The target is aldoketomutase from Terrisporobacter, possibly a single domain of it: MKFQWTTIQVTNLDNSLKFYKDLLGMKISRVIEGGNHQIVMLGEDDDAKIELIPISTASKENLGNGVSIGIAFKQLDDLVEKIKSKNIPVVGPITPMPDIRFFFVNDPDGYTIQLLDE

The starting binder is a nanobody: QVQLVESGGGVVQAGGSLRLSCAASGSLSGINILAWYRQAPGNVRRLVAAIFSVYNSINYEDSVRGRFTISRDNAENTVSLQMNSLKPEDTAIYYCNVDESIFPGRESSGSWGQGTQVTVSS

Co-folded model of the target and the binder:
């Protein structure tokens, strides 16, 4: 059994790509052309993916409830400083155990991302 | 919904101290985040200090670390913020926040006070 991907609905694909691809540095692994929209999958070849599906009429009040997404980074402190430099709120470091450290950040639609050390 | 009332704000000289208090209308059991936020004029509301009960962790904004101390009193259902060595840049409206969620910064799931003004003169 392998965990393959998590799908999130997004209100603006370009804003989501600015966050996940440009800011966080995630790789586009696949683009699926369909009808009136594109679907984008993010992540390395053998890793689980984040799948972005744009929706045309979504309300933000229900997006991101009850779920967070943990992503590990090699240069976590550099990334956190980059995010802060763009005036994006970051909460942390949170250290529930001596060997666990993460930061919280919200994506453009309010999905909670936990930024961890690799 | 828990109702929150902040107190302890005011005007203070730089280098001074203030203690903010937040009284909850009900029990704080089951609350996973107890926090103080602040909003300076023209800026977004930002986290100052938080107790993350589920993580057994306390977090402070970098600019206040070592000067501010967040605490809770379960018997009195209060959250407090001791602010020492105050600077003019600490001038803001301070908001108490509690949340049953484990996810910080979500306006839809938490309870907020109406805010208390802190003004630090140079």
């Amino acid at each position: 059994m392998k965990f393959q991907w998590t799908t999130i609905q997004v209100t603006n694909l370009d804003n989501s790509l600015k966050f996940y691809k440009d800011l966080l540095g995630m790789k586009i692994s696949r683009v699926i052309e369909g009808g009136n929209h594109q679907i984008v999958m993010l992540g390395e070849d053998d890793d689980a993916k984040i799948e972005l599906i744009p929706i045309s009429t979504a309300s933000k009040e229900n997006l991101g409830n009850g779920v967070s997404i943990g992503i590990a980074f090699k240069q976590l402190d550099d990334l956190v400083e980059k995010i802060k430099s763009k005036n994006i709120p970051v909460v942390g470091p949170i250290t529930p155990m001596p060997d666990i450290r993460f930061f919280f950040v919200n994506d453009p639609d309010g999905y909670t991302i936990q930024l961890l050390d690799e | 919904q828990v109702q929150l009332v902040e107190s302890g704000g005011g005007v203070v000289q730089a280098g001074g101290s203030l203690r903010l208090s937040c009284a909850a209308s009900g029990s704080l059991s089951g609350i996973n985040i107890l926090a103080w936020y602040r909003q300076a004029p023209g800026n977004v509301r930002r986290l100052v200090a938080a107790i993350f009960s589920v993580y057994n962790s306390i977090n402070y904004e970098d600019s206040v670390r070592g000067r501010f101390t967040i605490s809770r009193d379960n018997a009195e259902n209060t959250v407090s913020l001791q602010m020492n060595s105050l600077k003019p840049e600490d001038t803001a409206i301070y908001y108490c926040n509690v949340d049953e969620s484990i996810f910080p910064g979500r306006e839809s799931s938490g309870s907020w006070g109406q805010g208390t003004q802190v003004t630090v003169s140079s």

The site is a patch of strands and loops. It includes the target's P89 to P96 loop, hydrophobic F102 and F104, and the more polar L63 to S68 loop, with K84 on a helix. Numbering runs sequentially along each chain, without an antibody scheme. Every structure here is modelled, and every verdict on binding is a prediction drawn from the modelled interface, never a measurement. Each mutant is compared with the parent, the best design so far.

What happens with Y55K and S108Q? In CDR2, Y55 lies against target I94, P96, F102 and F104, while S108 in CDR3 only grazes target N65. The mutant is less likely to bind, by the model, and finds no reliable pose. Putting a charge on that hydrophobic patch is a plausible cause, though the swaps are not separated.

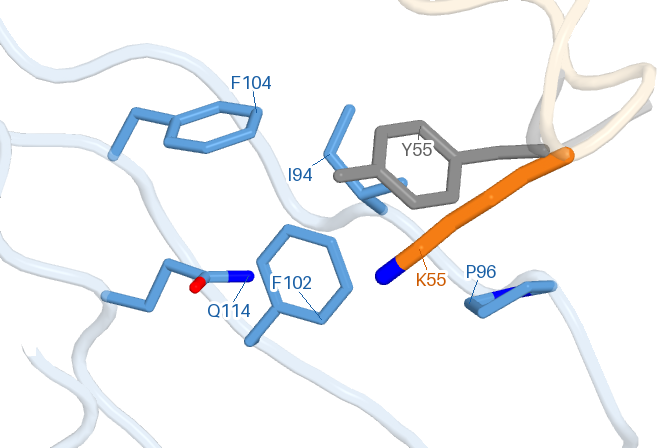
Y55K is laid onto the parent's pose near target I94, P96, F102 and F104, with the old side chain gray, the new one orange and the target blue. In every panel, a dashed line is a polar contact in that particular model; the text follows the consensus of the predictions, so the two can differ.

How about Y55P with P104A? This changes the same tyrosine and a CDR3 proline resting on target V91 and F104. Predicted binding becomes less likely, with no settled pose. Both swaps shrink hydrophobic side chains, and both may alter the shape of their loops.

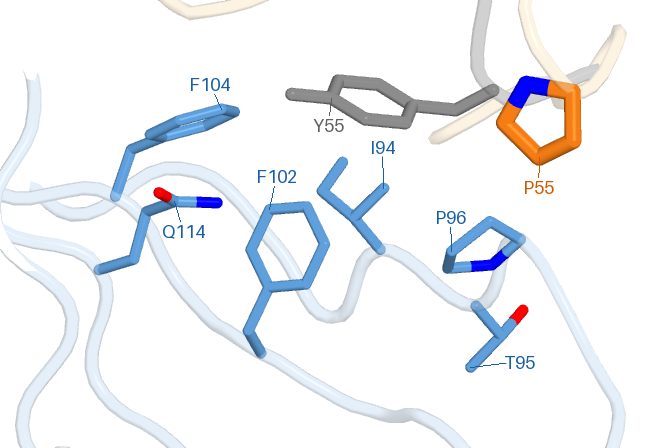
Y55P is overlaid on the parent's pose beside target I94, P96, F102 and F104.

What do Y55A and S57Q do? Next to the tyrosine's patch, S57 in CDR2 hydrogen-bonds to the backbone of target T95. The model rates this mutant less likely to bind and cannot place it confidently. Alanine probably leaves the patch uncovered, and glutamine may be too long for serine's bond.

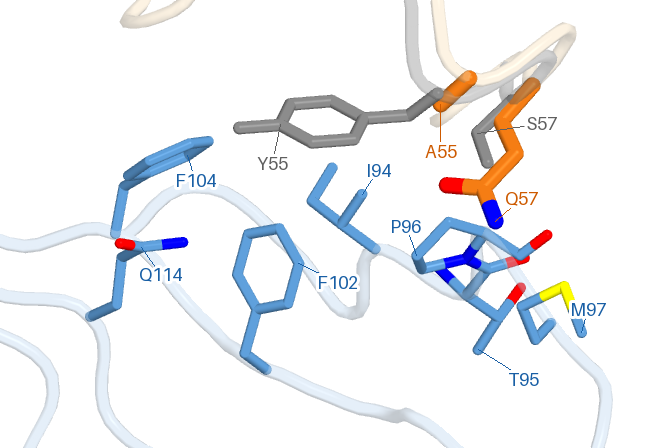
Y55A and S57Q are overlaid on the parent's pose near target I94, T95, P96 and F102.

And Y55F with F103Y? One ring loses a hydroxyl and another gains one, the latter in CDR3, where F103 lies on target G66, V67, S68 and T112. The mutant is about as likely to bind, by the model, so the parent stays. Both rings keep their contacts, and Y103 adds a hydrogen bond to the backbone of target S68. This suggests that the ring matters more than the hydroxyl at 55.

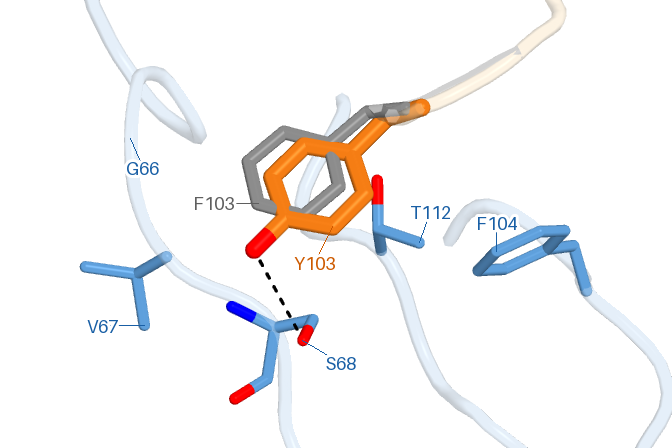
F103Y is shown with target G66, V67, S68 and T112.

What does N59F do alone? N59, in CDR2, hydrogen-bonds to the backbone of target G92 and P93 and touches G92 and I94. By the model, binding is more likely, and this mutant becomes the parent. F59 gives up those bonds to lie on target V91 and G92, while the binder's R106 gains contact with target G64. Covering a valine and the flat backbone of a glycine seems worth more than exposed hydrogen bonds, for which water competes.

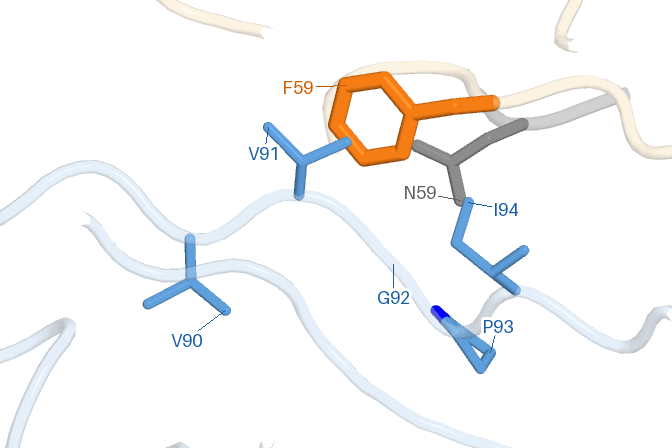
N59F is shown with target V91, G92, P93 and I94.

What follows from F103P, which replaces the ring on target G66, V67, S68 and T112? The mutant is predicted to be less likely to bind. Proline keeps only the T112 contact, and the binder's R106 loses a hydrogen bond to that same threonine. Proline is probably too short to span this stretch.

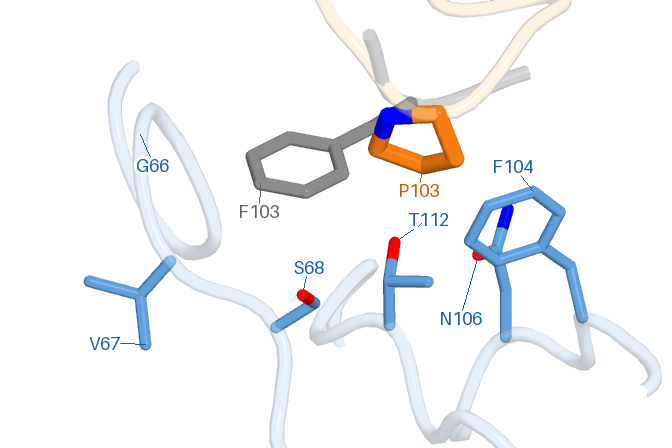
F103P is shown with target G66, V67, S68 and T112.

How do S57D and G105Y fare? In this parent, S57 touches target I94 and bonds to the T95 backbone, while G105 in CDR3 just brushes target N106. The pair is more likely to bind, by the model, and both swaps are carried forward. D57 keeps the backbone bond but leaves I94, and Y105 covers target P89 and V91. The binder's framework R46 adds contact with target P89 and a bond to the N87 backbone, while its R106 leaves target G64. The new ring's hydrophobic contact is an appealing explanation, but neither swap is tested alone.

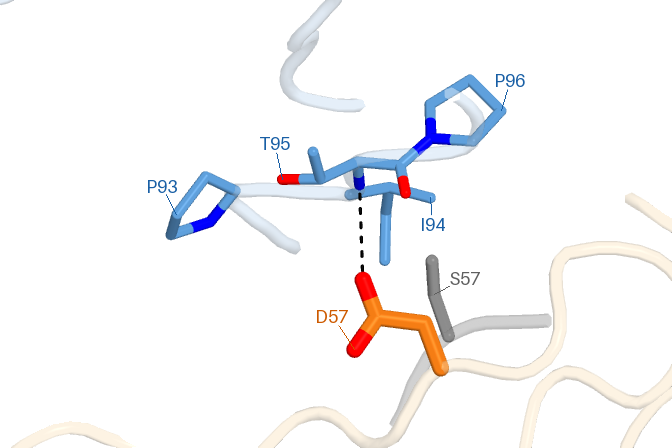
S57D is shown with target P93, I94, T95 and P96.

What about F52G and F59D? F52, in CDR2, sits on target V91, I94 and F104, and F59 on V91 and G92. Binding is far less likely in the model, and no dependable pose emerges. Two rings leave the area around target V91 and a charge arrives, which likely undoes the hydrophobic center of the interface.

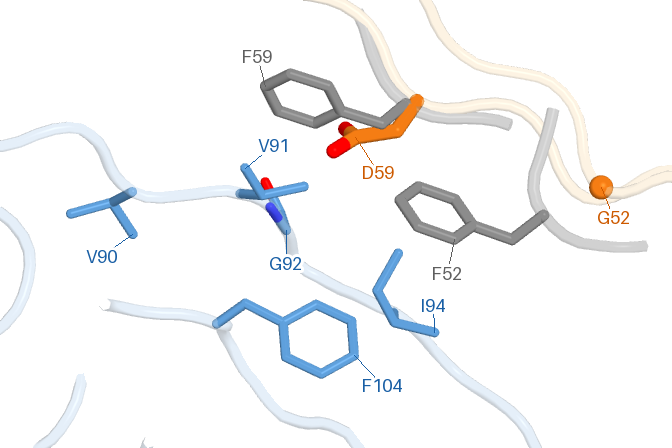
F59D and F52G are overlaid on the parent's pose near target V91, G92, I94 and F104.

Where do F59S and R106T lead? Besides the ring on target V91 and G92, this replaces a CDR3 arginine that hydrogen-bonds to target N65 and the G110 backbone. The model finds the mutant much less likely to bind. S59 touches and bonds to target G92 but misses V91, and T106 trades arginine's bonds for contact with target P89. The binder's R46 loses P89, while its F103 gains target F104. Both new side chains may simply lack the reach of the old ones.

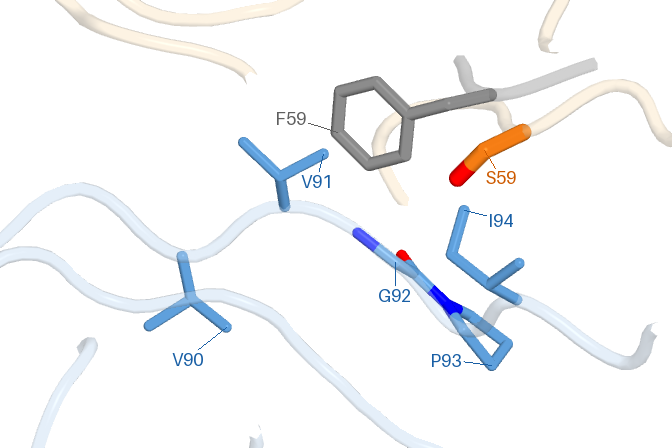
F59S is shown with target V91, G92, P93 and I94.

What comes of F59H with P104L? Both old residues touch target V91, with F59 also on G92 and P104 also on target F104. Predicted binding is far less likely. H59 keeps the ring's contacts and adds a bond to the G92 backbone, but L104 retains only V91. The binder's Y105 also loses V91, and its R46 loses a bond to target N87. Removing proline may unsettle CDR3, though the more polar ring at 59 could share the blame.

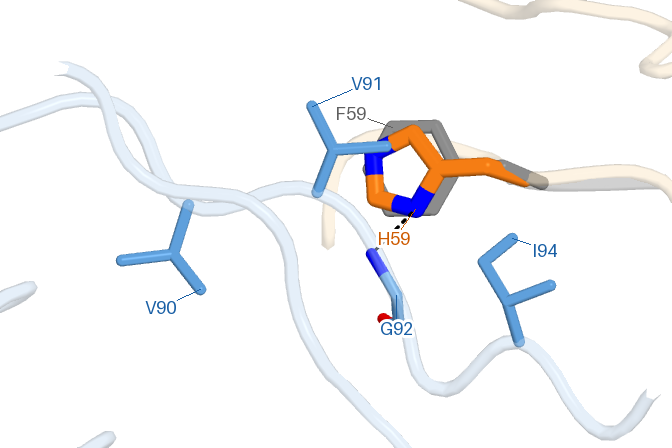
F59H is shown with target V90, V91, G92 and I94.

How does the model treat Y55E and D57E? Here Y55 covers target I94, F102 and F104, and D57 bonds to the T95 backbone. The mutant comes out far less likely to bind, without a trustworthy pose. Burying a carboxylate against phenylalanines is probably costly, and the longer acid at 57 may miss its bond.

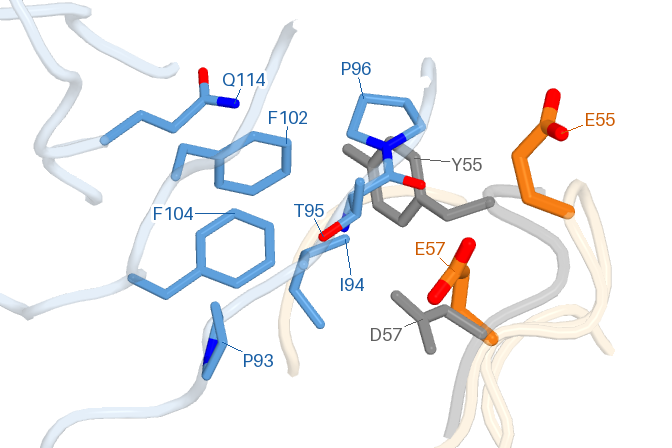
Y55E and D57E are overlaid on the parent's pose near target I94, T95, F102 and F104.

What if D57T joins F59H, changing the residues on the target's T95 backbone and on V91 and G92? By the model, binding is much less likely. T57 touches target I94 but lacks the T95 bond, while H59 again keeps its contacts and bonds to the G92 backbone. The lost T95 bond may matter. Both mutants with H59 fall far, hinting that histidine is too polar here, though it is never isolated.

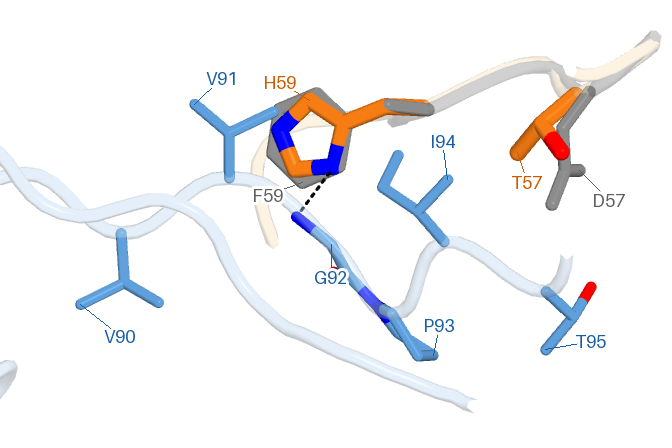
F59H and D57T are shown with target V91, G92, I94 and T95.

And with D57V and F59L at those same two positions? This mutant is predicted to be far less likely to bind, and its placement is uncertain. Valine's side chain cannot hydrogen-bond to target T95, and leucine, though hydrophobic, may fit over G92 less well than a flat ring.

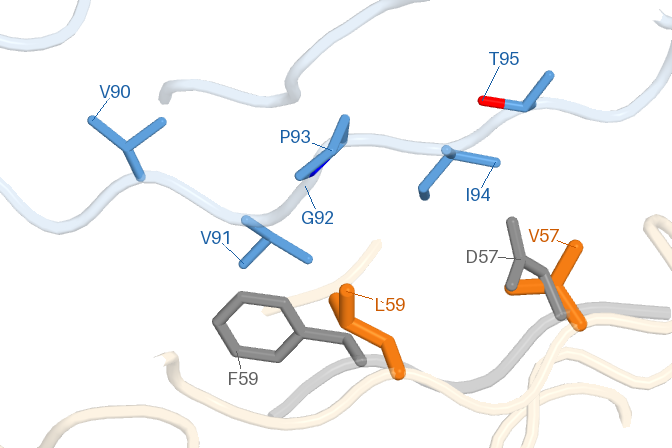
F59L and D57V are shown with target V91, G92, I94 and T95.

What is the effect of Y55R and F103L? These replace the ring on target I94, F102 and F104 and the ring on target G66 to S68 and T112. Binding becomes much less likely, by the model, which offers no firm pose. Arginine brings charge to a hydrophobic patch, and leucine may cover less than phenylalanine does.

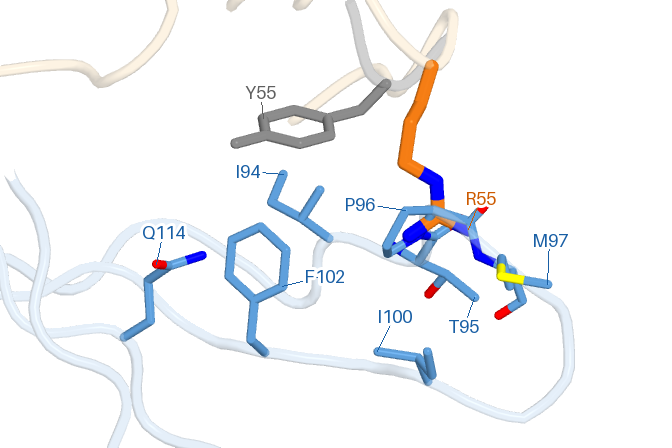
Y55R is overlaid on the parent's pose near target I94, P96 and F102.

How about F52T with F103K? F52 contacts target V91, I94 and F104, and F103 lies along target G66 to S68 and T112. The model makes this mutant far less likely to bind and yields no convincing complex. A small polar residue and a flexible charged one presumably cannot replace two broad rings.

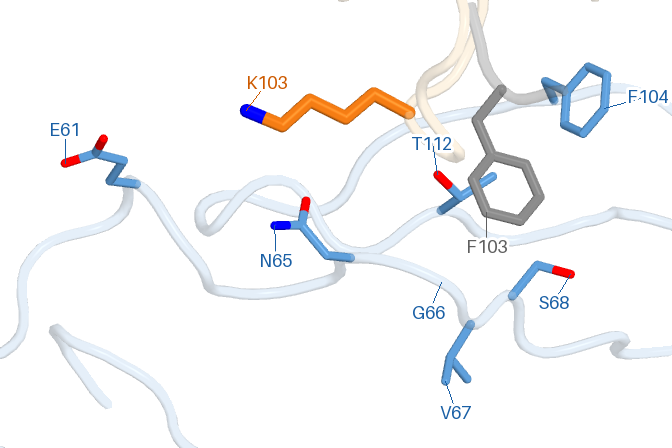
F103K is overlaid on the parent's pose near target G66, V67, S68 and T112.

What do S53P and I102P bring? S53, in CDR2, has no consistent contact with the target, and I102, in CDR3, only skims target F104. The mutant is more likely to bind, by the model, and becomes the parent. Neither proline adds a contact, although the binder's F103 shifts off target G66 and onto target F104. The contacts do not explain the gain; one or both prolines may stiffen a loop in a useful shape.

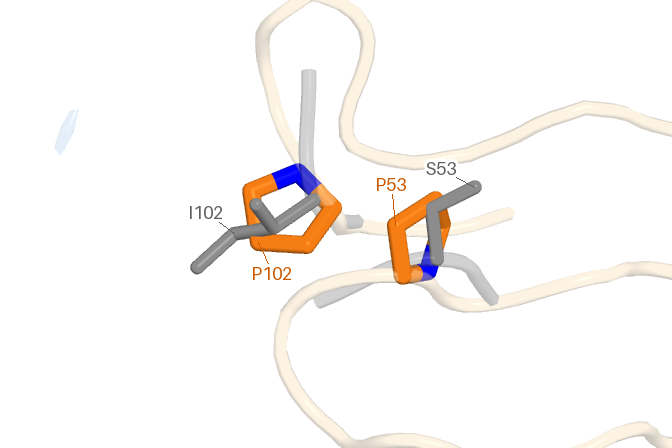
I102P and S53P are shown, with no target residue close enough to be drawn.

The best design carries S53P, S57D, N59F, I102P and G105Y. It is predicted to be far more likely to bind than the start, with a confidently modelled interface: QVQLVESGGGVVQAGGSLRLSCAASGSLSGINILAWYRQAPGNVRRLVAAIFPVYNDIFYEDSVRGRFTISRDNAENTVSLQMNSLKPEDTAIYYCNVDESPFPYRESSGSWGQGTQVTVSS

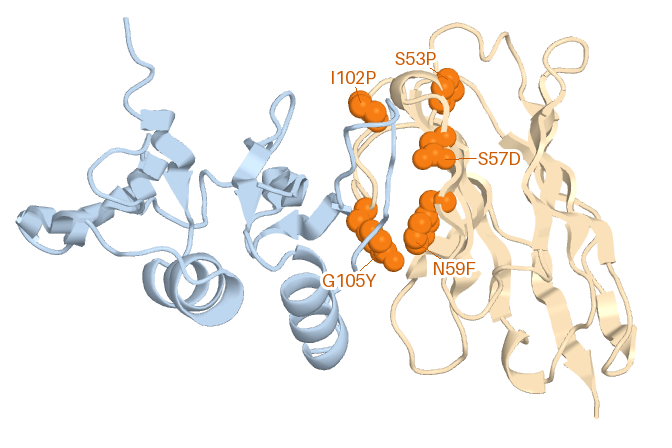
The final complex has the target in pale blue, the binder in pale orange and the side chains that differ from the start as orange spheres.

So what does this target want from a binder? The predictions favor broad rings over its hydrophobic residues. The binder's F52, F59 and Y105 gather around target V91, joined by L47 and P104, and a ring at 55 covers target I94, P96, F102 and F104. Another ring at 103 spans target V67, S68 and T112. Either tyrosine or phenylalanine appears to serve at 55 and 103.

Around these, the favored designs keep polar links: a short side chain at 57 bonding to the target's T95 backbone, R106 reaching target N65 and nearby backbone, R46 bonding to target N87, and D62 forming a salt bridge with target K84. Prolines at 53 and 102 are favored as a pair.

The predictions argue against small or charged replacements for the rings, against losing the binder's P104, and against trading the hydrophobic ring at 59 for a hydrogen bond. Most of this evidence comes from paired swaps, and only N59F and F103P show the effect of one position alone.